# Redesigning a minibinder for ribonuclease H

The target is ribonuclease H from *Coemansia guatemalensis*.

Target sequence: MTIIYVDGSCVNVGTPNAVTAVGVYFGEGDRRNYSGKITGSIRDSNLAELEAVRRALIQLELDKPCDPNHLVIIRTDSQYAIDVVDKFSKAGARCPTSCCGVEYEIANDIVMRVRNLRCQVTLEKVRTNGGNTDHSMAHNLAIAAARA

Starting binder sequence: GITIKLRPYKSDEGEDYVAVLIRRPDGSPADERDRREAIRRARRRIREKGREVESIEVAKPNILRIKLRP

Here is the predicted structure of the unmutated complex.
């Protein structure tokens, strides 16, 4: 079983200087941990949270699980990201493209990566009311990248 | 027939869960009949371990998330 904590952050929201970033935390000292700015046009915190899920899969693929009975849990505080991934998983790529520019690109990539993995992947909501240190590590990675 | 694997884990808040991983022989997505069968087998195995089911959620067609009573 692999548990991955993710966070997407946006600093300076609503300004021309908005910066979005991603933190991905597998555990202390794990080489798959990630801290990075999101390049391109993403300036929205919801899309940053969705991008964080995509990045977790990219980092997971550095050491691909080959066991179909291996469970991967991606923990996010974003109900938006959970709902989008669920919608696109069910739709079979039938989302209307006219309303789904950047969201569609990210969500479709997530669904395709999950389908191409031999392990089982599911998302789980984390509550962020100050009790979870591992999600705080993902948040700190995202903030560090946004401020760098 | 389907195969199932039970993966005990703790939620982010320390609650006891069991993930049920469902696999069809041909690798196709599990259907409603498969999920009902998986639930029956999982309830039996959980009860044999002296635990009780509080709730069952379908996380994905092939993944059930079962919360255990404390």
């Amino acid at each position: 079983m692999t548990i991955i904590y993710v966070d997407g952050s946006c600093v300076n929201v609503g300004t021309p200087n908005a910066v979005t970033a991603v933190g991905v935390y597998f555990g202390e000292g794990d080489r798959r941990n990630y801290s990075g700015k999101i390049t391109g046009s993403i300036r929205d915190s919801n899309l940053a949270e969705l991008e964080a899920v995509r990045r977790a899969l990219i980092q997971l693929e550095l050491d691909k699980p080959c066991d179909p009975n291996h469970l991967v849990i991606i923990r996010t505080d974003s109900q938006y990201a959970i709902d989008v991934v669920d919608k696109f998983s069910k739709a079979g790529a039938r989302c209307p493209t006219s309303c789904c520019g950047v969201e569609y690109e990210i969500a479709n990539d997530i669904v395709m990566r999950v389908r191409n993995l031999r392990c089982q992947v599911t998302l789980e909501k984390v509550r962020t009311n100050g009790g979870n240190t591992d999600h705080s590590m993902a948040h700190n990675l995202a903030i560090a990248a946004a401020r760098a | 027939g389907i195969t199932i694997k039970l993966r005990p884990y703790k939620s982010d808040e320390g609650e006891d869960y069991v993930a049920v991983l469902i696999r069809r022989p041909d690798g196709s997505p599990a259907d409603e009949r498969d999920r009902r069968e998986a639930i029956r087998r999982a309830r039996r195995r959980i009860r044999e371990k002296g635990r009780e089911v509080e709730s069952i959620e379908v996380a994905k067609p092939n993944i059930l998330r079962i919360k255990l009573r404390p």

All structures and binding outcomes here are predicted by computation rather than measured.

## Trial 1: E13P and R65H

Following E13P and R65H, the binder is predicted to bind far less tightly than the starting design. Its Glu13 forms a salt bridge with the target's Arg127, while its Arg65 bonds to the target's Thr122, Leu123 backbone and Glu124. Proline has no charge and histidine lacks arginine's reach, but the variant cannot be docked reliably, so the cause is uncertain. The starting design remains the incumbent, the best so far.

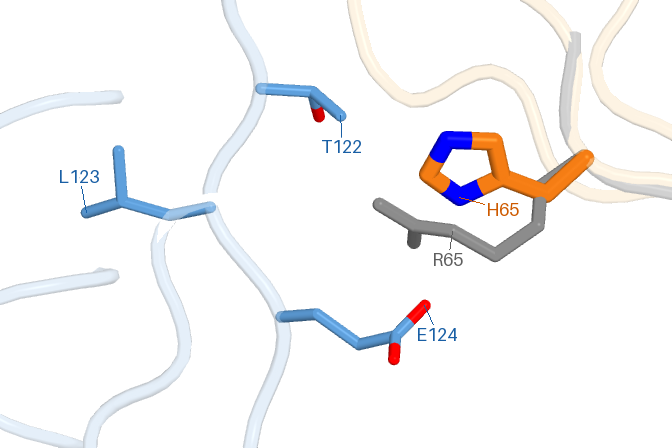
R65H beside the target's Thr122, Leu123 and Glu124, overlaid on the earlier pose, with the old side chain gray, the new one orange and target residues blue. Each close-up shows one of several predicted models, with close polar atoms joined by dashes; the text follows the consensus of the predictions, so the two can differ.

## Trial 2: R7I and N62Q

R7I and N62Q together may render the binder more potent than the incumbent. Ile7, on the binder's first strand, trades arginine's hydrogen bond to the backbone of target Asn69 for nonpolar contact with target Leu71. In a binder loop, Gln62 hydrogen-bonds to target Gln120, where the shorter asparagine has no lasting partner. Either could help, and both swaps are carried forward.

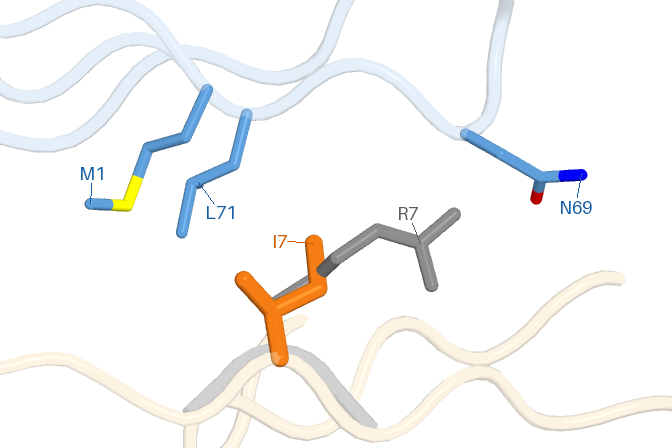
R7I near the target's Met1, Asn69 and Leu71.

## Trial 3: K60L

Once K60L is made, the binder is expected to bind about as before. Lys60, on its third strand, donates a hydrogen bond to the backbone of target Val121, a residue that leucine only grazes. That bond appears dispensable, but the incumbent stays.

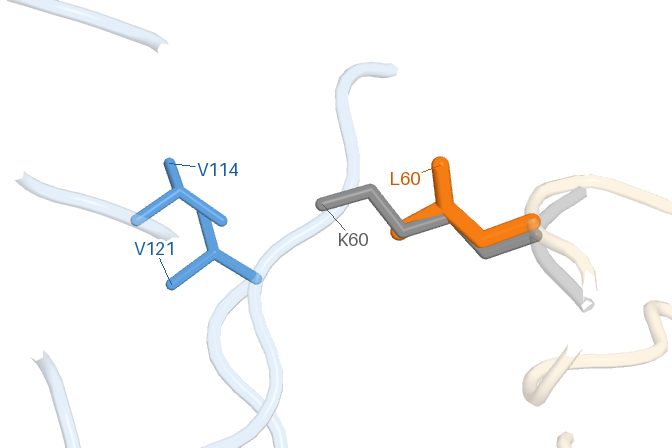
K60L near the target's Val114 and Val121.

## Trial 4: Y9R and R65H

Following Y9R and R65H, predicted binding is much weaker. The binder's Tyr9 rests against target Met1 and Ile73 and hydrogen-bonds to Glu124, while its Arg65 bonds to the target's Leu123 backbone. A charged arginine may suit Tyr9's nonpolar neighbors poorly, though no dependable model of the complex emerges to show this. Neither swap is kept.

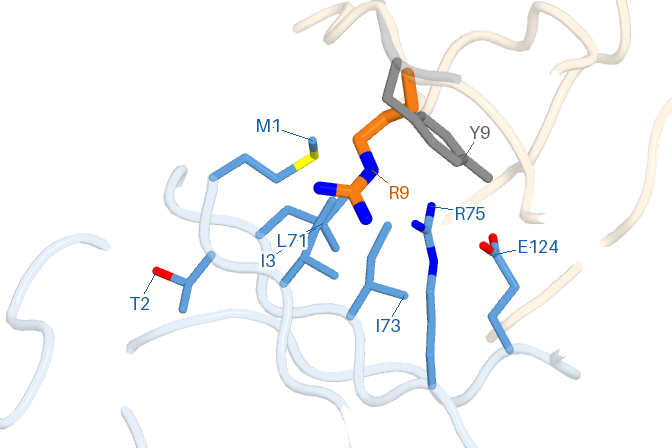
Y9R overlaid on the earlier pose, near the target's Met1, Ile73 and Glu124.

## Trial 5: I7T and R65T

I7T with R65T may render the binder far less potent. Its Thr7 touches target Met1 instead of Leu71, and its Thr65 loses the bond to the target's Leu123 backbone. Both side chains seem too small for their former roles. A new bond from the binder's Asp12 to the backbone of target Arg127 does not compensate, and the incumbent stands.

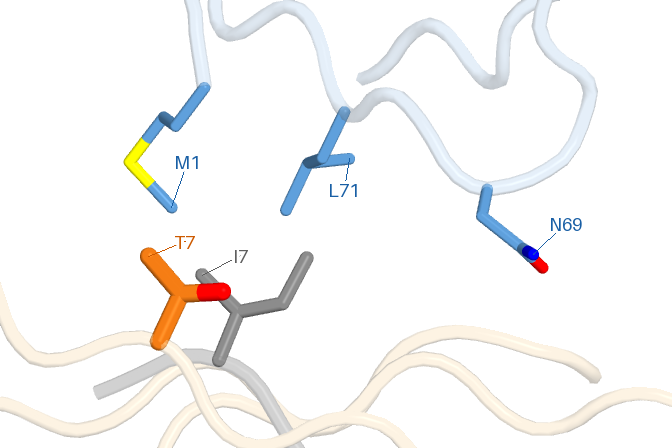
I7T near the target's Met1, Asn69 and Leu71.

## Trial 6: D12E

With D12E in place, the modelled binder holds the target more loosely. Its loop residue Asp12 lies against target Val126 and hydrogen-bonds to Asn132. Glutamate keeps Val126 but leaves Asn132, touching the target's Tyr5 and bonding to Thr133 and the His135 backbone. These contacts do not explain the decline, although a longer chain may cost more to immobilize. Asp12 stays.

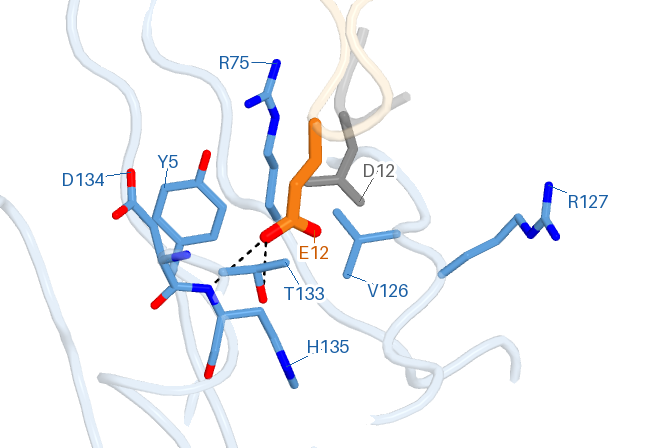
D12E near the target's Tyr5, Val126, Thr133 and His135.

## Trial 7: D12Y and Q62S

Following D12Y and Q62S, the binder is predicted to bind less tightly. Its Tyr12 leans on target Arg75 and Val126 but gives up the hydrogen bond to Asn132, and its short Ser62 no longer reaches target Gln120. Either lost bond could matter, and both swaps are dropped.

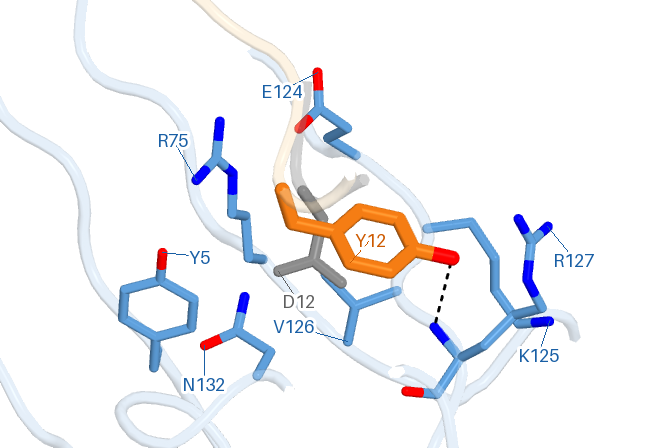
D12Y near the target's Arg75, Val126 and Asn132.

## Trial 8: S11D and E13V

S11D and E13V may make the binder more potent. On its first strand, Ser11 only brushes target Arg75 and Glu124, whereas Asp11 forms a salt bridge with target Arg127. The binder's Val13 surrenders its own bridge to that arginine but nestles against it and Thr128.

The binder's Glu15 now pairs with Arg127 too, and its Asp12 leaves target Asn132 and bonds to the Arg127 backbone. This acidic cluster plausibly outweighs the approach of the binder's positive Lys67 to the same arginine. The pair shares the credit and enters the incumbent.

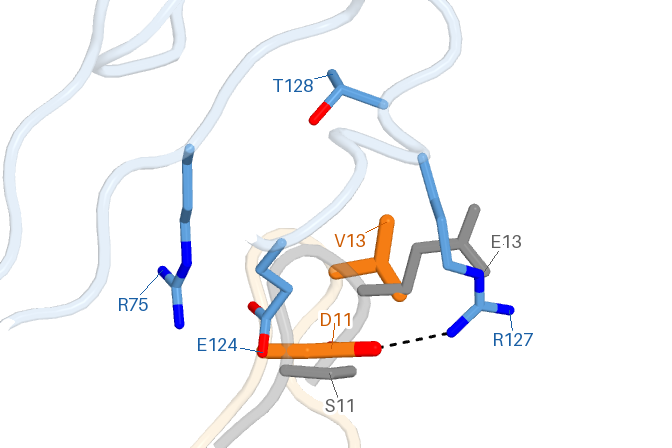
S11D and E13V near the target's Arg75, Glu124, Arg127 and Thr128.

## Trial 9: E15L and R23I

Once E15L and R23I are made on the second strand, the binder is expected to bind more loosely. Its Leu15 cannot keep the salt bridge to target Arg127, and its Ile23 leaves target Pro68, only skimming Asn69. The binder's Leu21 also slips off target Leu71. These losses seem to outweigh a bond gained between binder Arg65 and target Thr122. The incumbent stays.

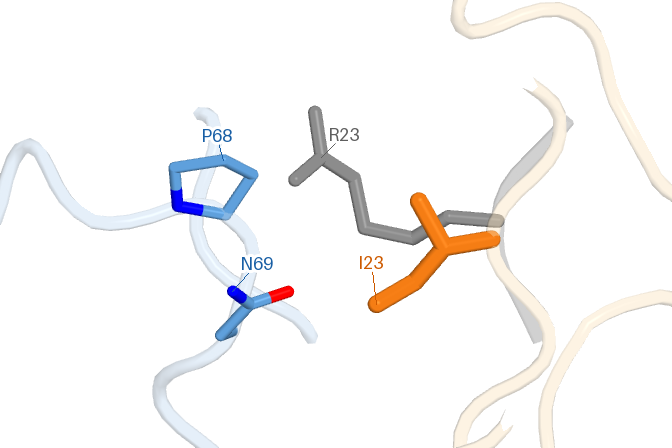
R23I near the target's Pro68 and Asn69.

## Trial 10: Y9A and L21F

Following Y9A and L21F, computed binding falls sharply. Alanine removes the ring and hydroxyl with which the binder's Tyr9 meets target Met1, Ile73 and Glu124. Phenylalanine adds bulk where the binder's Leu21 fits against target Asn69, Leu71 and Gln120. A cavity or crowding could be responsible, but the variant's placement is too uncertain to tell. It is set aside.

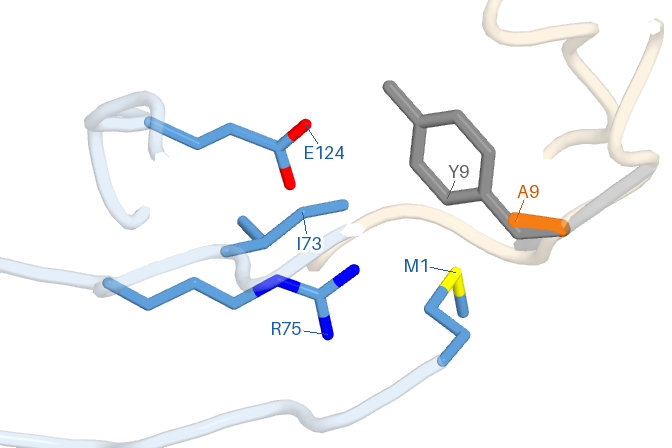
Y9A overlaid on the earlier pose, near the target's Met1, Ile73, Arg75 and Glu124.

## Trial 11: D11T and R65L

D11T and R65L may leave the binder far less potent. Its Thr11 touches target Arg75 instead of pairing with Arg127, and its Leu65 still touches target Glu124 but cannot form a salt bridge. The binder's Lys10 loses its backbone bond to target Arg75, and its Asp12 shifts from target Val126 and Arg127 to Tyr5. Lost charge pairing is a likely cause, and neither swap is kept.

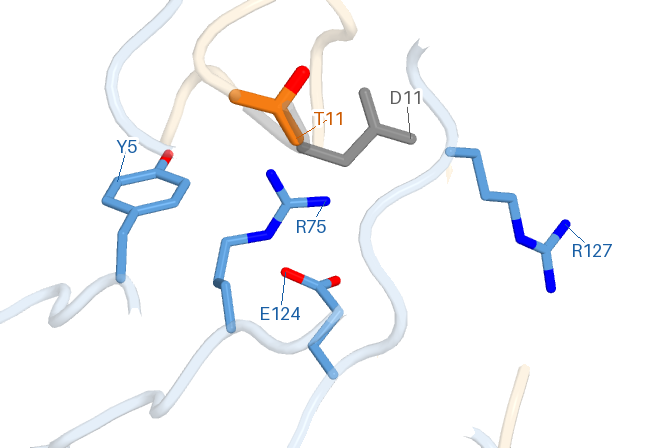
D11T near the target's Tyr5, Arg75, Glu124 and Arg127.

## Trial 12: E15Q and R65N

With E15Q and R65N in place, the binder is predicted to bind much more loosely. Neutral amides replace its Glu15 and Arg65, the charged partners of target Arg127 and Glu124 respectively. Polarity alone may be insufficient, though the model finds no trustworthy binding position. The incumbent stands.

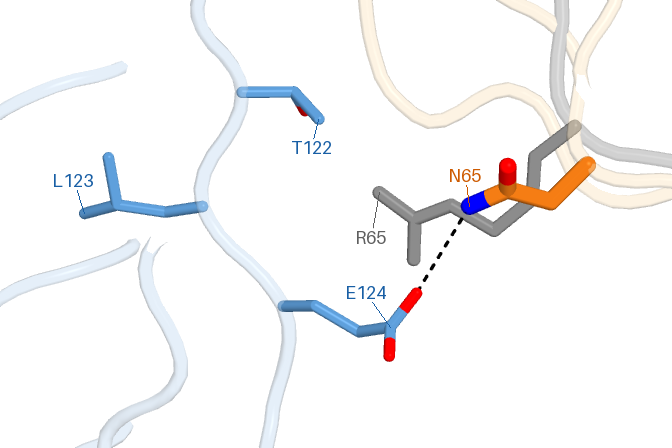
R65N near the target's Thr122, Leu123 and Glu124.

## Trial 13: Y9M

Following Y9M, the binder is expected to bind far less tightly. Methionine is nonpolar enough for target Met1 and Ile73, but lacks a rigid ring and a hydroxyl for target Glu124. The variant has no well-defined bound position, so the two losses cannot be separated. This lone swap does indicate that the binder's Tyr9 matters in itself, and it stays.

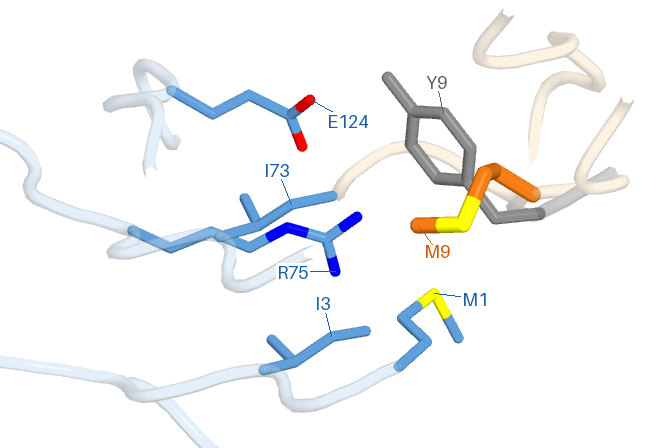
Y9M near the target's Met1, Ile73 and Glu124.

## Trial 14: D11T

D11T alone may render the binder far less potent. As in trial 11, the salt bridge to target Arg127 gives way to contact with Arg75, and the binder's Lys10 loses its backbone bond. Its Asp12 again moves to target Tyr5, now also pairing with Arg75. The drop thus needs no change at Arg65, suggesting that Asp11 holds this stretch of the binder in place. It is retained.

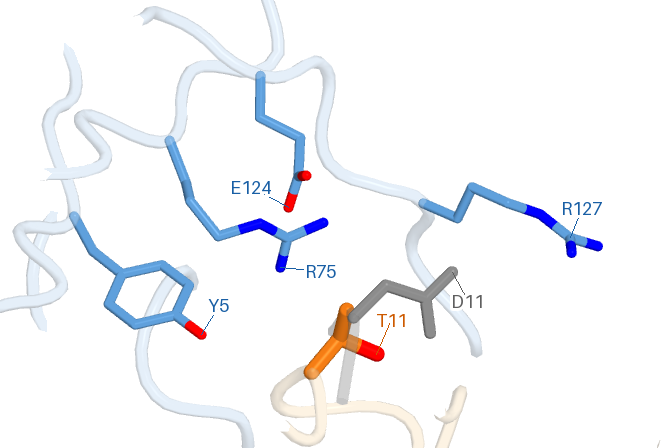
D11T near the target's Tyr5, Arg75, Glu124 and Arg127.

## Trial 15: L21V and R23F

Once L21V and R23F are made, the modelled binder binds more loosely. Its shorter Val21 keeps target Gln120 but loses Asn69 and Leu71, while its Phe23 covers target Pro68 and Asn69. The binder's Arg65 gains a bond to target Thr122, but its Asp12 nears the like-charged target Glu124. Thinner packing or repulsion could explain the result. The incumbent stays.

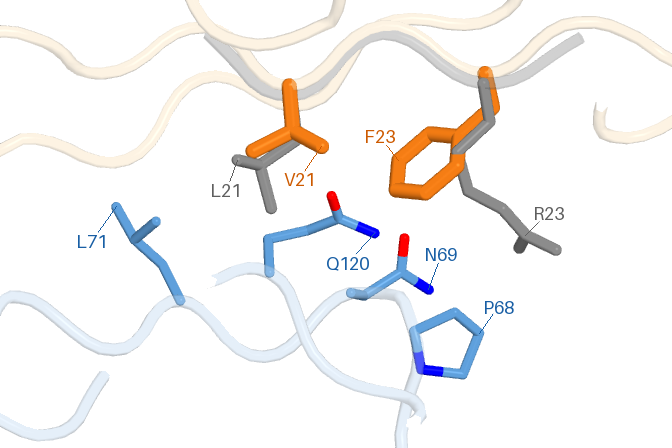
L21V and R23F near the target's Pro68, Asn69, Leu71 and Gln120.

## Trial 16: E15Q and R23E

Following E15Q and R23E, predicted binding is far weaker. The binder's Gln15 loses hold of target Arg127, and its Glu23 makes only glancing contact with target Pro68 and Asn69. New contact between binder Ile63 and target Gln120 does not offset this. The charge at position 15 again looks useful, although it is never changed alone. Both swaps are dropped.

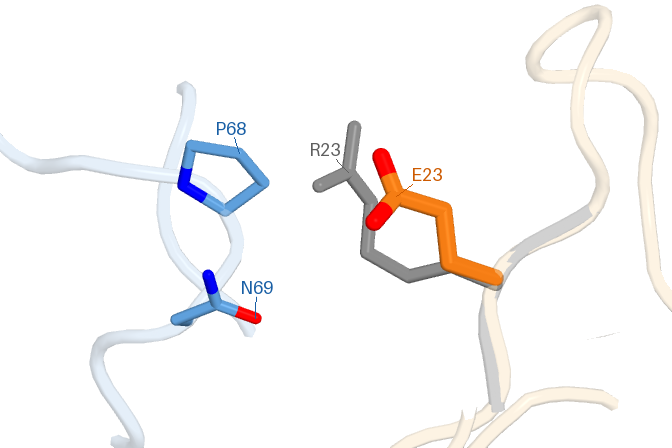
R23E near the target's Pro68 and Asn69.

## Trial 17: K60M

K60M may render the binder more potent. Its Met60 gives up the hydrogen bond to the backbone of target Val121 and settles against Thr122. The binder's Ile63 also meets target Gln120, and its Arg65 bonds to Thr122. Methionine's long, flexible chain may reach a surface that branched leucine misses in trial 3, though the surrounding design has since changed. The swap joins the incumbent.

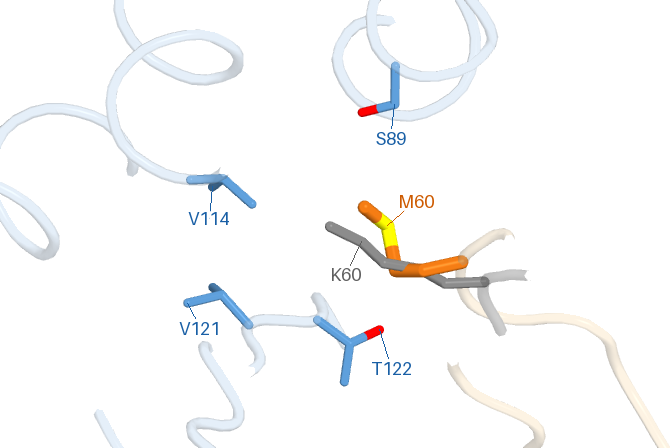
K60M near the target's Val114, Val121 and Thr122.

## Trial 18: I7F and L21I

With I7F and L21I in place, the binder is expected to bind more loosely. Its Phe7 keeps target Leu71 and adds Met1, while its Ile21 retains target Asn69, Leu71 and Gln120. The contacts leave the decline unexplained, though side-chain shape may matter. The incumbent stands.

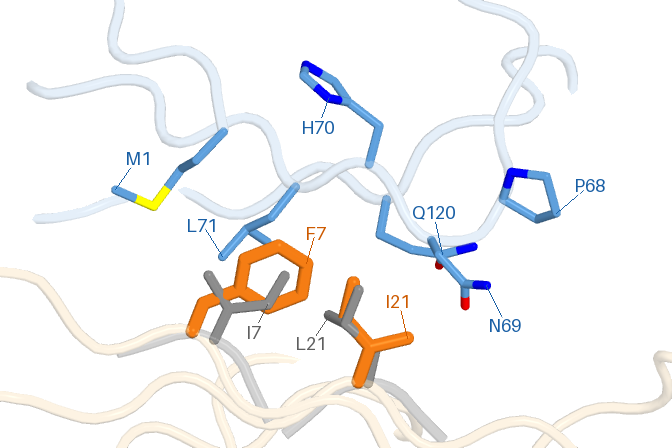
I7F and L21I near the target's Met1, Asn69, Leu71 and Gln120.

## The best design

The design from trial 17 is best overall, combining R7I, S11D, E13V, K60M and N62Q. Its interface is modelled with confidence, and it is predicted to bind far more tightly than the start.

Final sequence: GITIKLIPYKDDVGEDYVAVLIRRPDGSPADERDRREAIRRARRRIREKGREVESIEVAMPQILRIKLRP

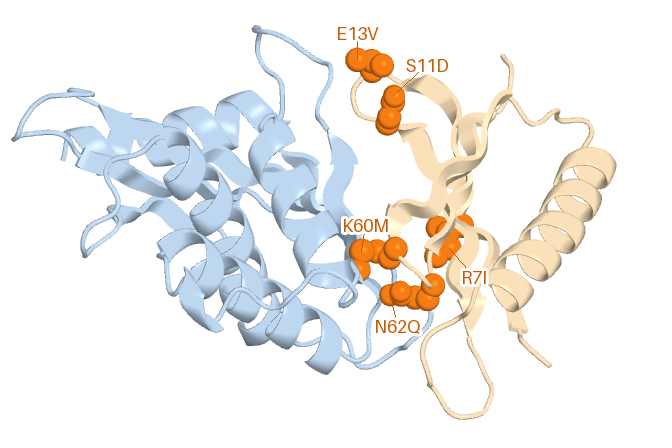
The final complex, with the target pale blue, the binder pale orange and side chains that differ from the start as orange spheres.

## What this target wants from a binder

At the target's Met1, Leu71 and Ile73, the predictions favor well-fitted nonpolar surfaces: the binder's Ile7 and Leu21, and especially Tyr9, whose hydroxyl also reaches target Glu124. Around target Arg127 and Thr128, they favor acidic binder residues, above all Asp11, supported by Glu15 and a short Asp12, with a compact Val13 alongside.

Along the target strand from Gln120 to Glu124, they favor long binder side chains: nonpolar Met60, hydrogen-bonding Gln62 and positive Arg65. They also favor keeping the binder's Arg23 against target Pro68.

The predictions argue most clearly against replacing the binder's Tyr9, neutralizing Asp11 or lengthening Asp12. Changes to Glu15, Leu21, Arg23 and Arg65 also accompany weaker predicted binding, but always alongside a second swap, so their individual importance is less certain.